# Shaping a minibinder against methylmalonyl-CoA mutase

The target was bacterial methylmalonyl-CoA mutase, a vitamin B12-dependent enzyme, and the sequence used may represent just one domain. Its site combined small hydrophobic side chains, exposed backbone and charged residues across helices and neighbouring loops.

Target sequence: MIRVLLAKPGIDGHDVGVKIVARALRDAGMEVIYTGLRTTIPDVARAAVQEDVDVVGVSNLSAQHVRLMKELKERLDAAGARDILMIAGGSLLPEDIEELGRMGIDGCFPPGTDTADIVSFIEERVAGSRGAQRVEA

Starting binder, 87 residues: SAQAYFMSQLQRLRRHQGAVRDFLTRQRARGGFSTPEEDEATRRHLESAFRILARQMRIASARGDEEQLDILQTYLRSFQQKRAEFQ

Predicted structure:
Amino acid sequence: MIRVLLAKPGIDGHDVGVKIVARALRDAGMEVIYTGLRTTIPDVARAAVQEDVDVVGVSNLSAQHVRLMKELKERLDAAGARDILMIAGGSLLPEDIEELGRMGIDGCFPPGTDTADIVSFIEERVAGSRGAQRVEA
Amino acid sequence: SAQAYFMSQLQRLRRHQGAVRDFLTRQRARGGFSTPEEDEATRRHLESAFRILARQMRIASARGDEEQLDILQTYLRSFQQKRAEFQ
Repeated sequence: MIRVLLAKPGIDGHDVGVKIVARALRDAGMEVIYTGLRTTIPDVARAAVQEDVDVVGVSNLSAQHVRLMKELKERLDAAGARDILMIAGGSLLPEDIEELGRMGIDGCFPPGTDTADIVSFIEERVAGSRGAQRVEA
Repeated sequence: SAQAYFMSQLQRLRRHQGAVRDFLTRQRARGGFSTPEEDEATRRHLESAFRILARQMRIASARGDEEQLDILQTYLRSFQQKRAEFQ
């Protein structure tokens, strides 16, 4: 079962969209952990490692994606959790998407993305990662 | 290097963590059922993880490395929770 952590860090109080995504992921058979509003990035990283999640999704409507995702990636890398799939959602500009891609963020889902596409992306990438992990071991 | 060694130990912890998570997921799906072989393998994973944690926390503490200690405490909480579920 795929386990997903969804977070809205910082002062962002807009969580209707992340709850819609959480429902779609749960309907697809995933276990979803939602950290609630205004979680800090260190707390998100700790929760991701403690719960051994397959995916961390950060949603932000205050246009701070690059900064938040950079810090999160640094903390997950430092914790030995490079295997966690990282996705971003919310008010992403094309420039943000380009920069996040260069940083190694696995998926970006701007407003209007069909939740089915998010589900498919996660399923395909986690299945590939688990297969590669098994072969390497 | 000391950092490379630490990272290698974190990778070992992640492998044990995943194995125990997979066992607990299967056990829940079977209504709590597990075989003696599965129980023994899971017990070994937990024992290995706690041994790694004890060693690495001692090293990080001696160095005053608060970042490594925070990371290790996160894994410690995870394994403590999994051990409680395994009982």

All structures and binding outcomes described here were computed, not measured.

The binder initially met the target with helices 1 and 3. On helix 1, Arg14 and Arg21 paired with target aspartates, while Leu10 lay against target Ala79 and Gly80. On helix 3, Ile71, Thr74 and Tyr75 covered the surface around target Val49 and Ala79. Each round made substitutions in the running best binder, and only improvements were carried forward.

## The periphery and helix 1

In round 1, Glu66Ala was predicted to be advantageous and became the running best. Neither side chain at this helix 3 position made steady target contact, so contacts did not explain the gain. Alanine's preference for helices may have helped.

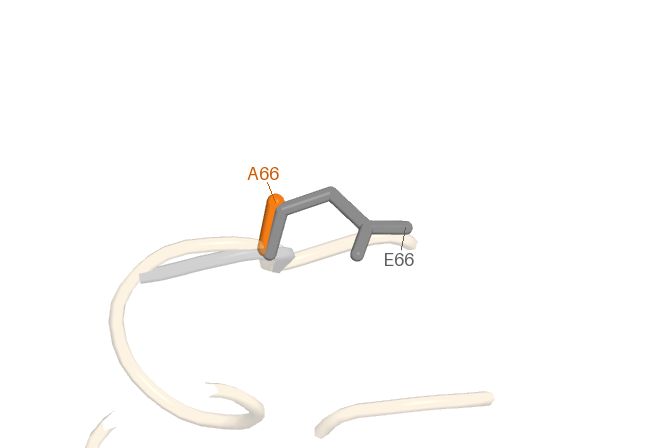
Glu66Ala, with the old side chain gray and the new one orange; target residues, otherwise blue, are too distant to appear. In every panel, a dashed line is a polar contact in that particular model; the text counts only contacts that most of the models share.

Round 2 tried Leu10Glu+Asp22Ile+Arg26Ser, and predicted binding was far weaker. The variant could not be placed reliably on the target. Of the original residues, only Leu10 had held steady contacts, with target Ala79 and Gly80. Burying a carboxylate there would plausibly be costly, although that substitution was not tested alone.

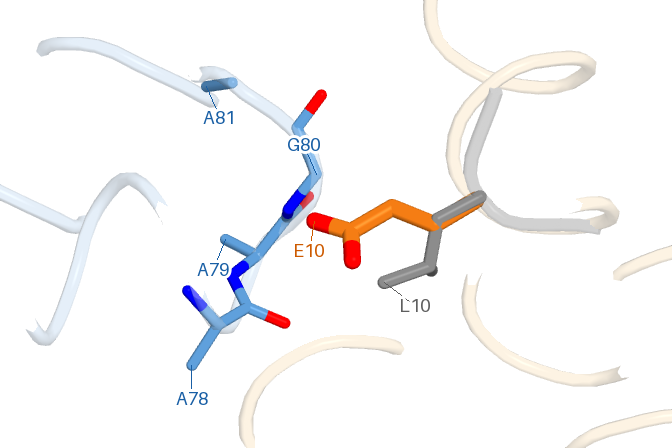
Leu10Glu laid onto the earlier pose, beside target Ala78, Ala79, Gly80 and Ala81.

In round 3, Asp22Arg was predicted to be tolerated, and the running best stood. Neither residue engaged the target steadily, which may explain why reversing the charge mattered so little.

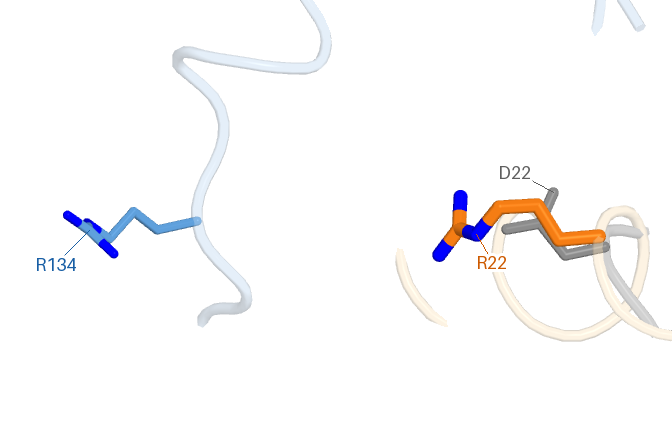
Asp22Arg with target Arg134.

Round 4, His16Lys+Glu85Gln, had a strongly negative predicted effect. No dependable binding arrangement emerged, yet neither binder His16 on helix 1 nor Glu85 on helix 3 had made steady target contact. The contacts left this loss unexplained.

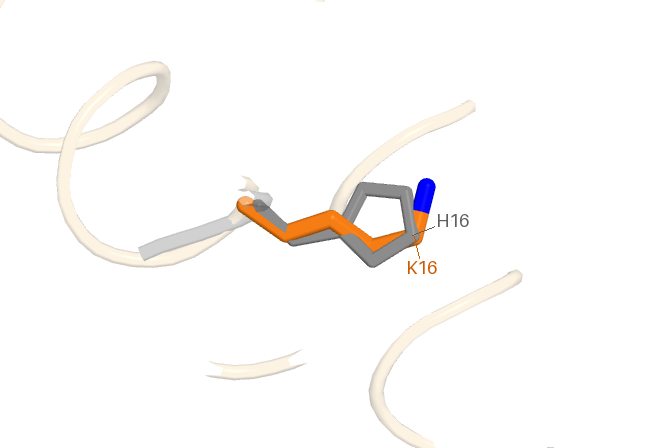
His16Lys laid onto the earlier pose, with no target residue close enough to draw.

## Helix 3 and the target's helices

In round 5, Glu67Gly left predicted binding essentially unchanged and was not kept. A glancing contact with target Ala78 disappeared. Elsewhere, binder Gln81 lost a hydrogen bond to target Gln50, while binder Arg28 no longer sat near the like-charged target Arg3. These changes may have been minor or offset one another.

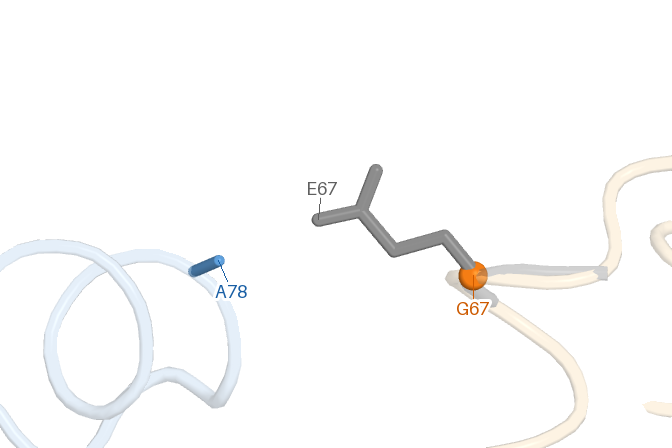
Glu67Gly with target Ala78.

Gln81Glu, in round 6, was predicted to be very damaging. The glutamate preserved the hydrogen bond to target Gln50, and binder Arg77 gained packing against that residue. However, the new negative charge lay close to target Glu51. Because glutamine and glutamate are so similar in shape, repulsion was the likely cause.

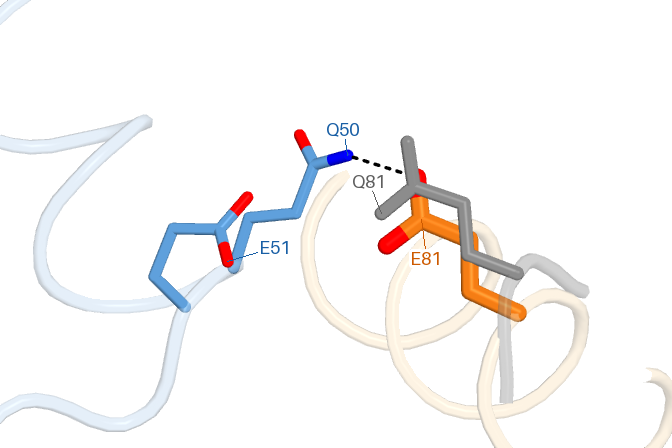
Gln81Glu with target Gln50 and Glu51.

Round 7 introduced Tyr75Arg+Ser78Phe, and predicted binding was greatly reduced. The binder's placement became uncertain. Its Tyr75 had rested against target Val49 and hydrogen-bonded to the backbone of target Ala79, while its Ser78 had bonded to the backbone of target Gln50. Charge in place of the ring, or bulk in place of serine, could have spoiled this close fit.

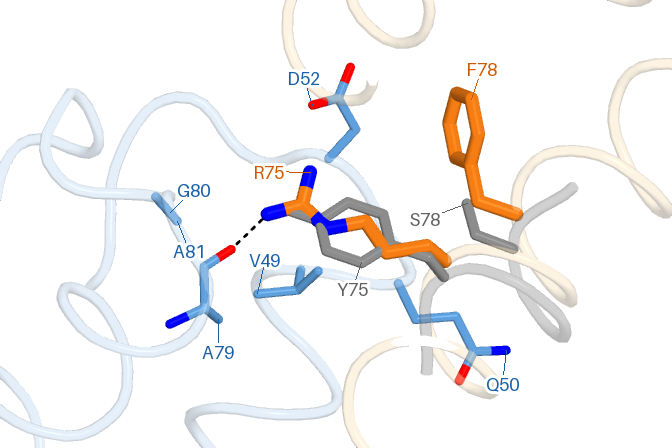
Tyr75Arg+Ser78Phe with target Val49, Gln50, Asp52 and Ala79.

In round 8, Ile71Met made predicted binding much weaker. Methionine still touched target Ala78 and Ala79, and binder Met7 gained contact with that same Ala78. However, hydrogen bonds from binder Gln11 and Gln81 to target Gly80 and Gln50, respectively, were lost. Branched isoleucine perhaps seated the helices better than flexible methionine.

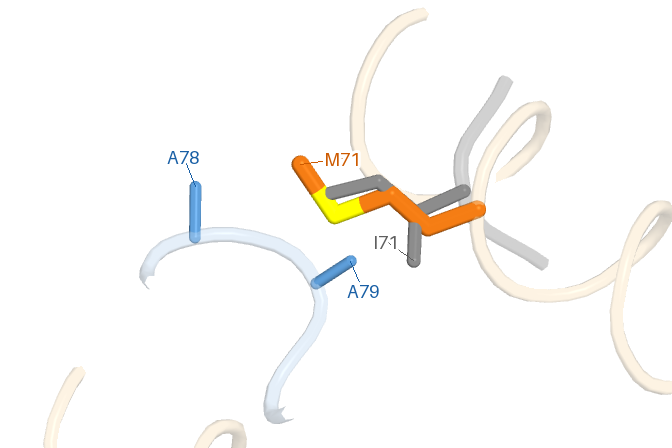
Ile71Met with target Ala78 and Ala79.

## Helix 1, the acidic loops and the supporting scaffold

Round 9, Gln17Tyr+Arg21Glu, was predicted to be severely damaging and gave no trustworthy model of the complex. Binder Gln17 had hydrogen-bonded to the backbone of target Val49. Binder Arg21 had formed a salt bridge with target Asp54 and bonded to the backbones of target Met1 and Asp52. Glutamate cannot donate those bonds and would probably repel the aspartates, though the bulky tyrosine may also have contributed.

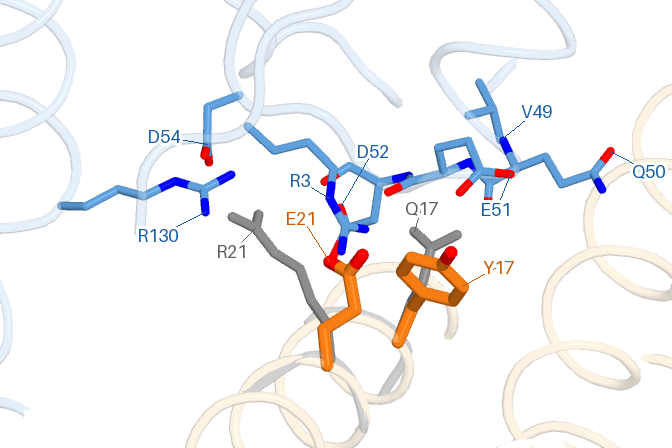
Gln17Tyr+Arg21Glu laid onto the earlier pose, beside target Arg3, Val49, Asp52 and Asp54.

For Gln11Thr+Arg14Lys in round 10, the predicted effect was strongly negative. Lysine retained arginine's salt bridges to target Asp52 and Asp83 and its packing against target Ala81. The shorter threonine lost glutamine's hydrogen bond to the backbone of target Gly80. Either that loss or lysine's different geometry could have been responsible.

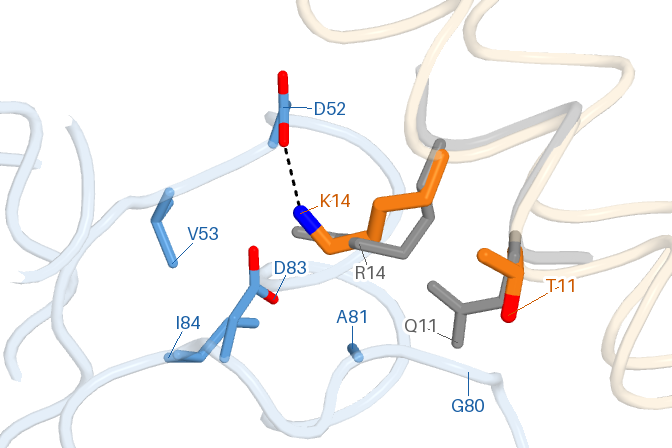
Gln11Thr+Arg14Lys with target Asp52, Gly80, Ala81 and Asp83.

Round 11 tried Ala2Pro+Met57Phe+Gln87Asn, and predicted binding was greatly improved, making this the running best. The positions lay at the start of helix 1, in helix 2 and at the chain's end, all without steady target contact before or after. Binder Met7 gained packing against target Ala78. A subtle adjustment of the fold was possible, but no single substitution could be credited.

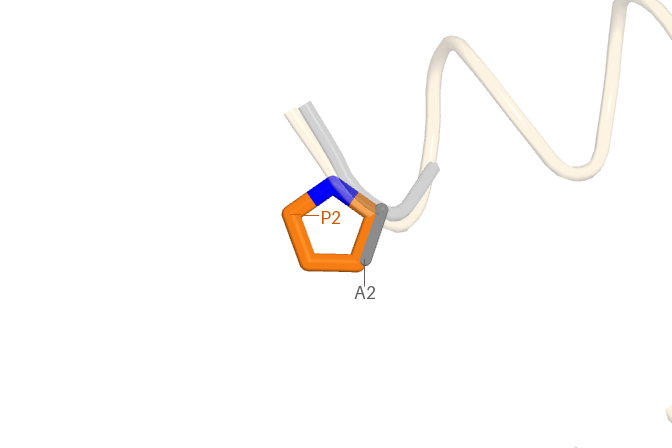
Ala2Pro, with no target residue close enough to draw.

In round 12, Met7Glu+Arg14Leu+Gln81Thr sharply reduced predicted binding. Binder position 7 traded packing against target Ala78 for a salt bridge with target Arg82. Leucine at 14 touched target Gly80 but could not pair with target Asp52 and Asp83. Threonine at 81 made no steady contact, and binder Arg77 lost its hydrogen bond to target Gln50. Losing the aspartate pairings was a plausible cause among several.

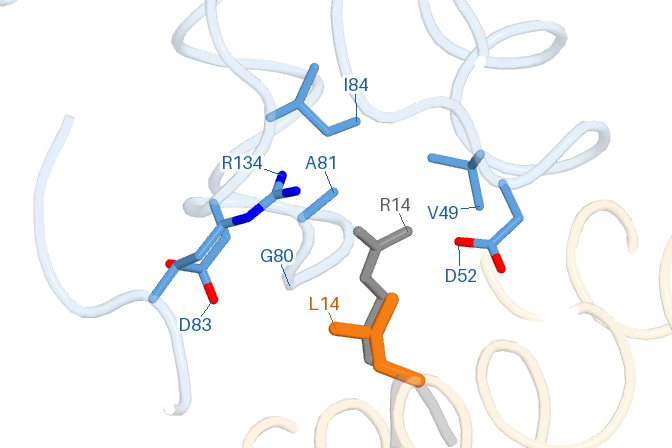
Arg14Leu with target Asp52, Gly80, Ala81 and Asp83.

## Charged positions in and around the interface

Ser8Ala+Asp22Gly, in round 13, was predicted to be tolerated but was not adopted. Binder Ser8 had no steady partner, and binder Asp22 had only grazed target Arg130. Neither replacement engaged the target, so there was apparently little to lose.

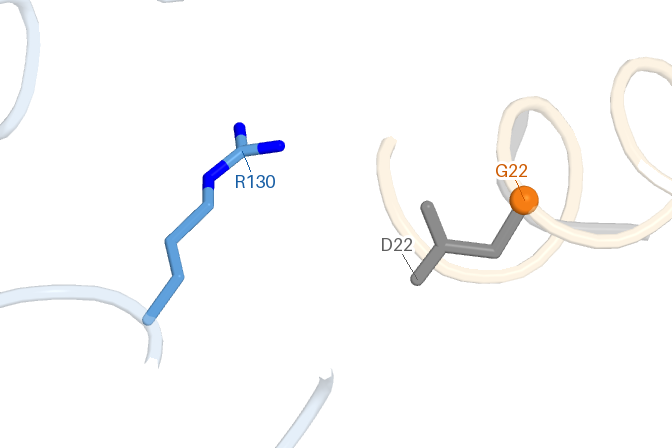
Asp22Gly with target Arg130.

Round 14 brought Arg55Glu+Glu67Val, and predicted binding was stronger, so both entered the running best. Position 55, on helix 2, remained without steady target contact, while position 67 lost its light touch on target Ala78. Binder Arg14 gained packing against target Ile84. The benefit was presumably indirect and could not be assigned to either substitution.

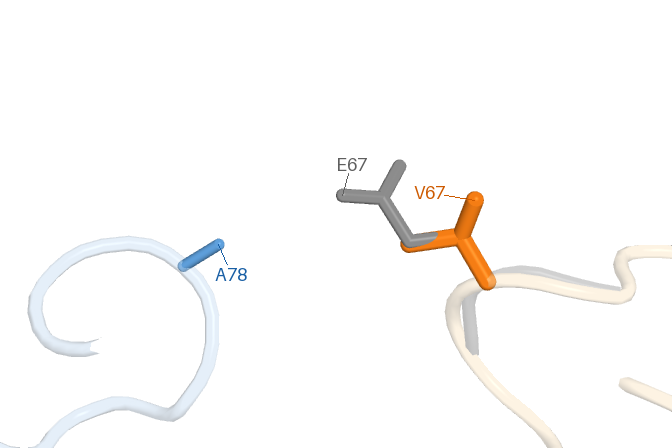
Glu67Val with target Ala78.

In round 15, Met7Glu+Asp70Leu had a negative predicted effect. The binder lost packing from position 7 to target Ala78 and the salt bridge from position 70 to target Arg46. Its Arg14 also lost contact with target Ile84. Each replacement seemed mismatched, offering charge to a methyl group or hydrocarbon to a charge.

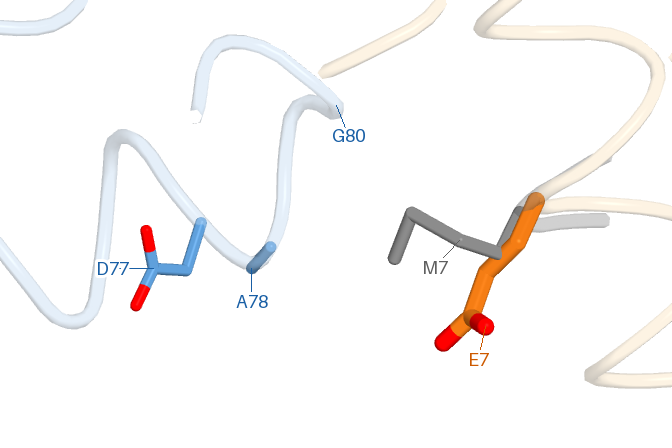
Met7Glu with target Asp77, Ala78 and Gly80.

With Arg21His+Asp70Glu in round 16, predicted binding was far weaker. Glutamate maintained the salt bridge to target Arg46. Histidine, shorter than arginine and mostly neutral, kept only packing against target Arg3, losing the bonds to target Met1, Asp52 and Asp54. That loss was the likelier explanation, though neither substitution was tested separately.

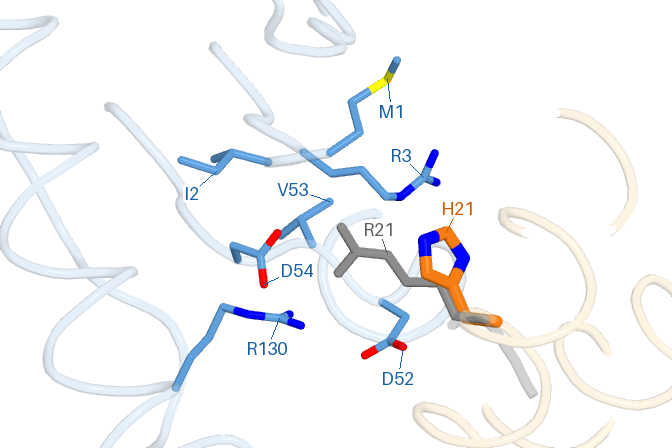
Arg21His with target Met1, Arg3, Asp52 and Asp54.

Round 17 tested Asp22Gly alone, and predicted binding was about unchanged, leaving the running best in place. Binder Asp22 had by then formed a salt bridge with target Arg134, whereas glycine merely brushed target Ala137. This pairing with the target's tail apparently contributed little.

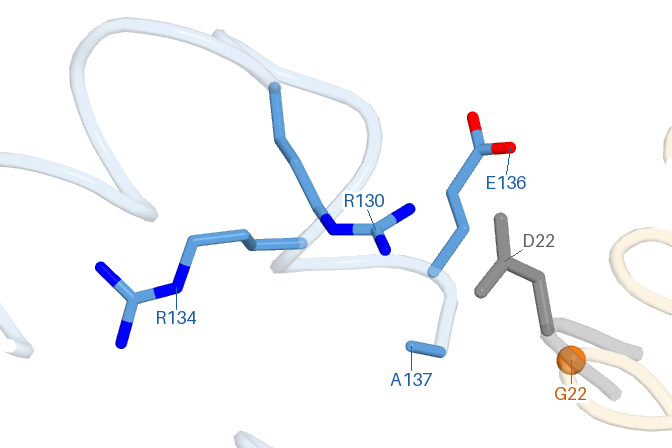
Asp22Gly with target Arg130, Arg134, Glu136 and Ala137.

## The whole interface

The overall best design carried Ala2Pro+Arg55Glu+Met57Phe+Glu66Ala+Glu67Val+Gln87Asn. Its interface was modelled confidently, and its predicted binding was far stronger than at the start, although none of the substituted residues steadily contacted the target.

Final binder: SPQAYFMSQLQRLRRHQGAVRDFLTRQRARGGFSTPEEDEATRRHLESAFRILAEQFRIASARGDAVQLDILQTYLRSFQQKRAEFN

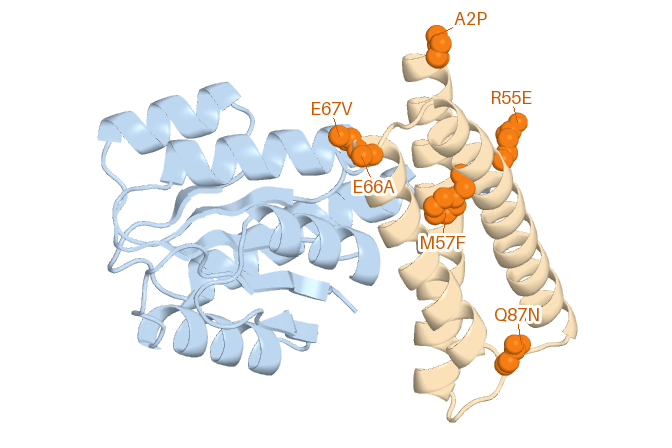
The final complex, with the target pale blue, the binder pale orange and side chains that differ from the start as orange spheres.

On binder helix 1, the predictions favored arginines at 14 and 21 facing target Asp52, Asp54 and Asp83. Alongside them sat the binder's backbone-bonding Gln17 and its hydrophobic Met7 and Leu10, the latter pair covering target Ala78 to Gly80. On binder helix 3, they favored keeping an acid at 70, branched Ile71, aromatic Tyr75, small polar Ser78 and neutral Gln81. Of these preferences, only those at 71 and 81 rested on single substitutions, and the contacting binder residues Thr74 and Arg77 were never varied.

The predictions argued against placing negative charge beside the target's acidic residues or alanine patch, and against assuming that similar side chains were interchangeable at the interface. They favored preserving that contact surface and seeking gains in the scaffold around it, though even there some substitutions were costly.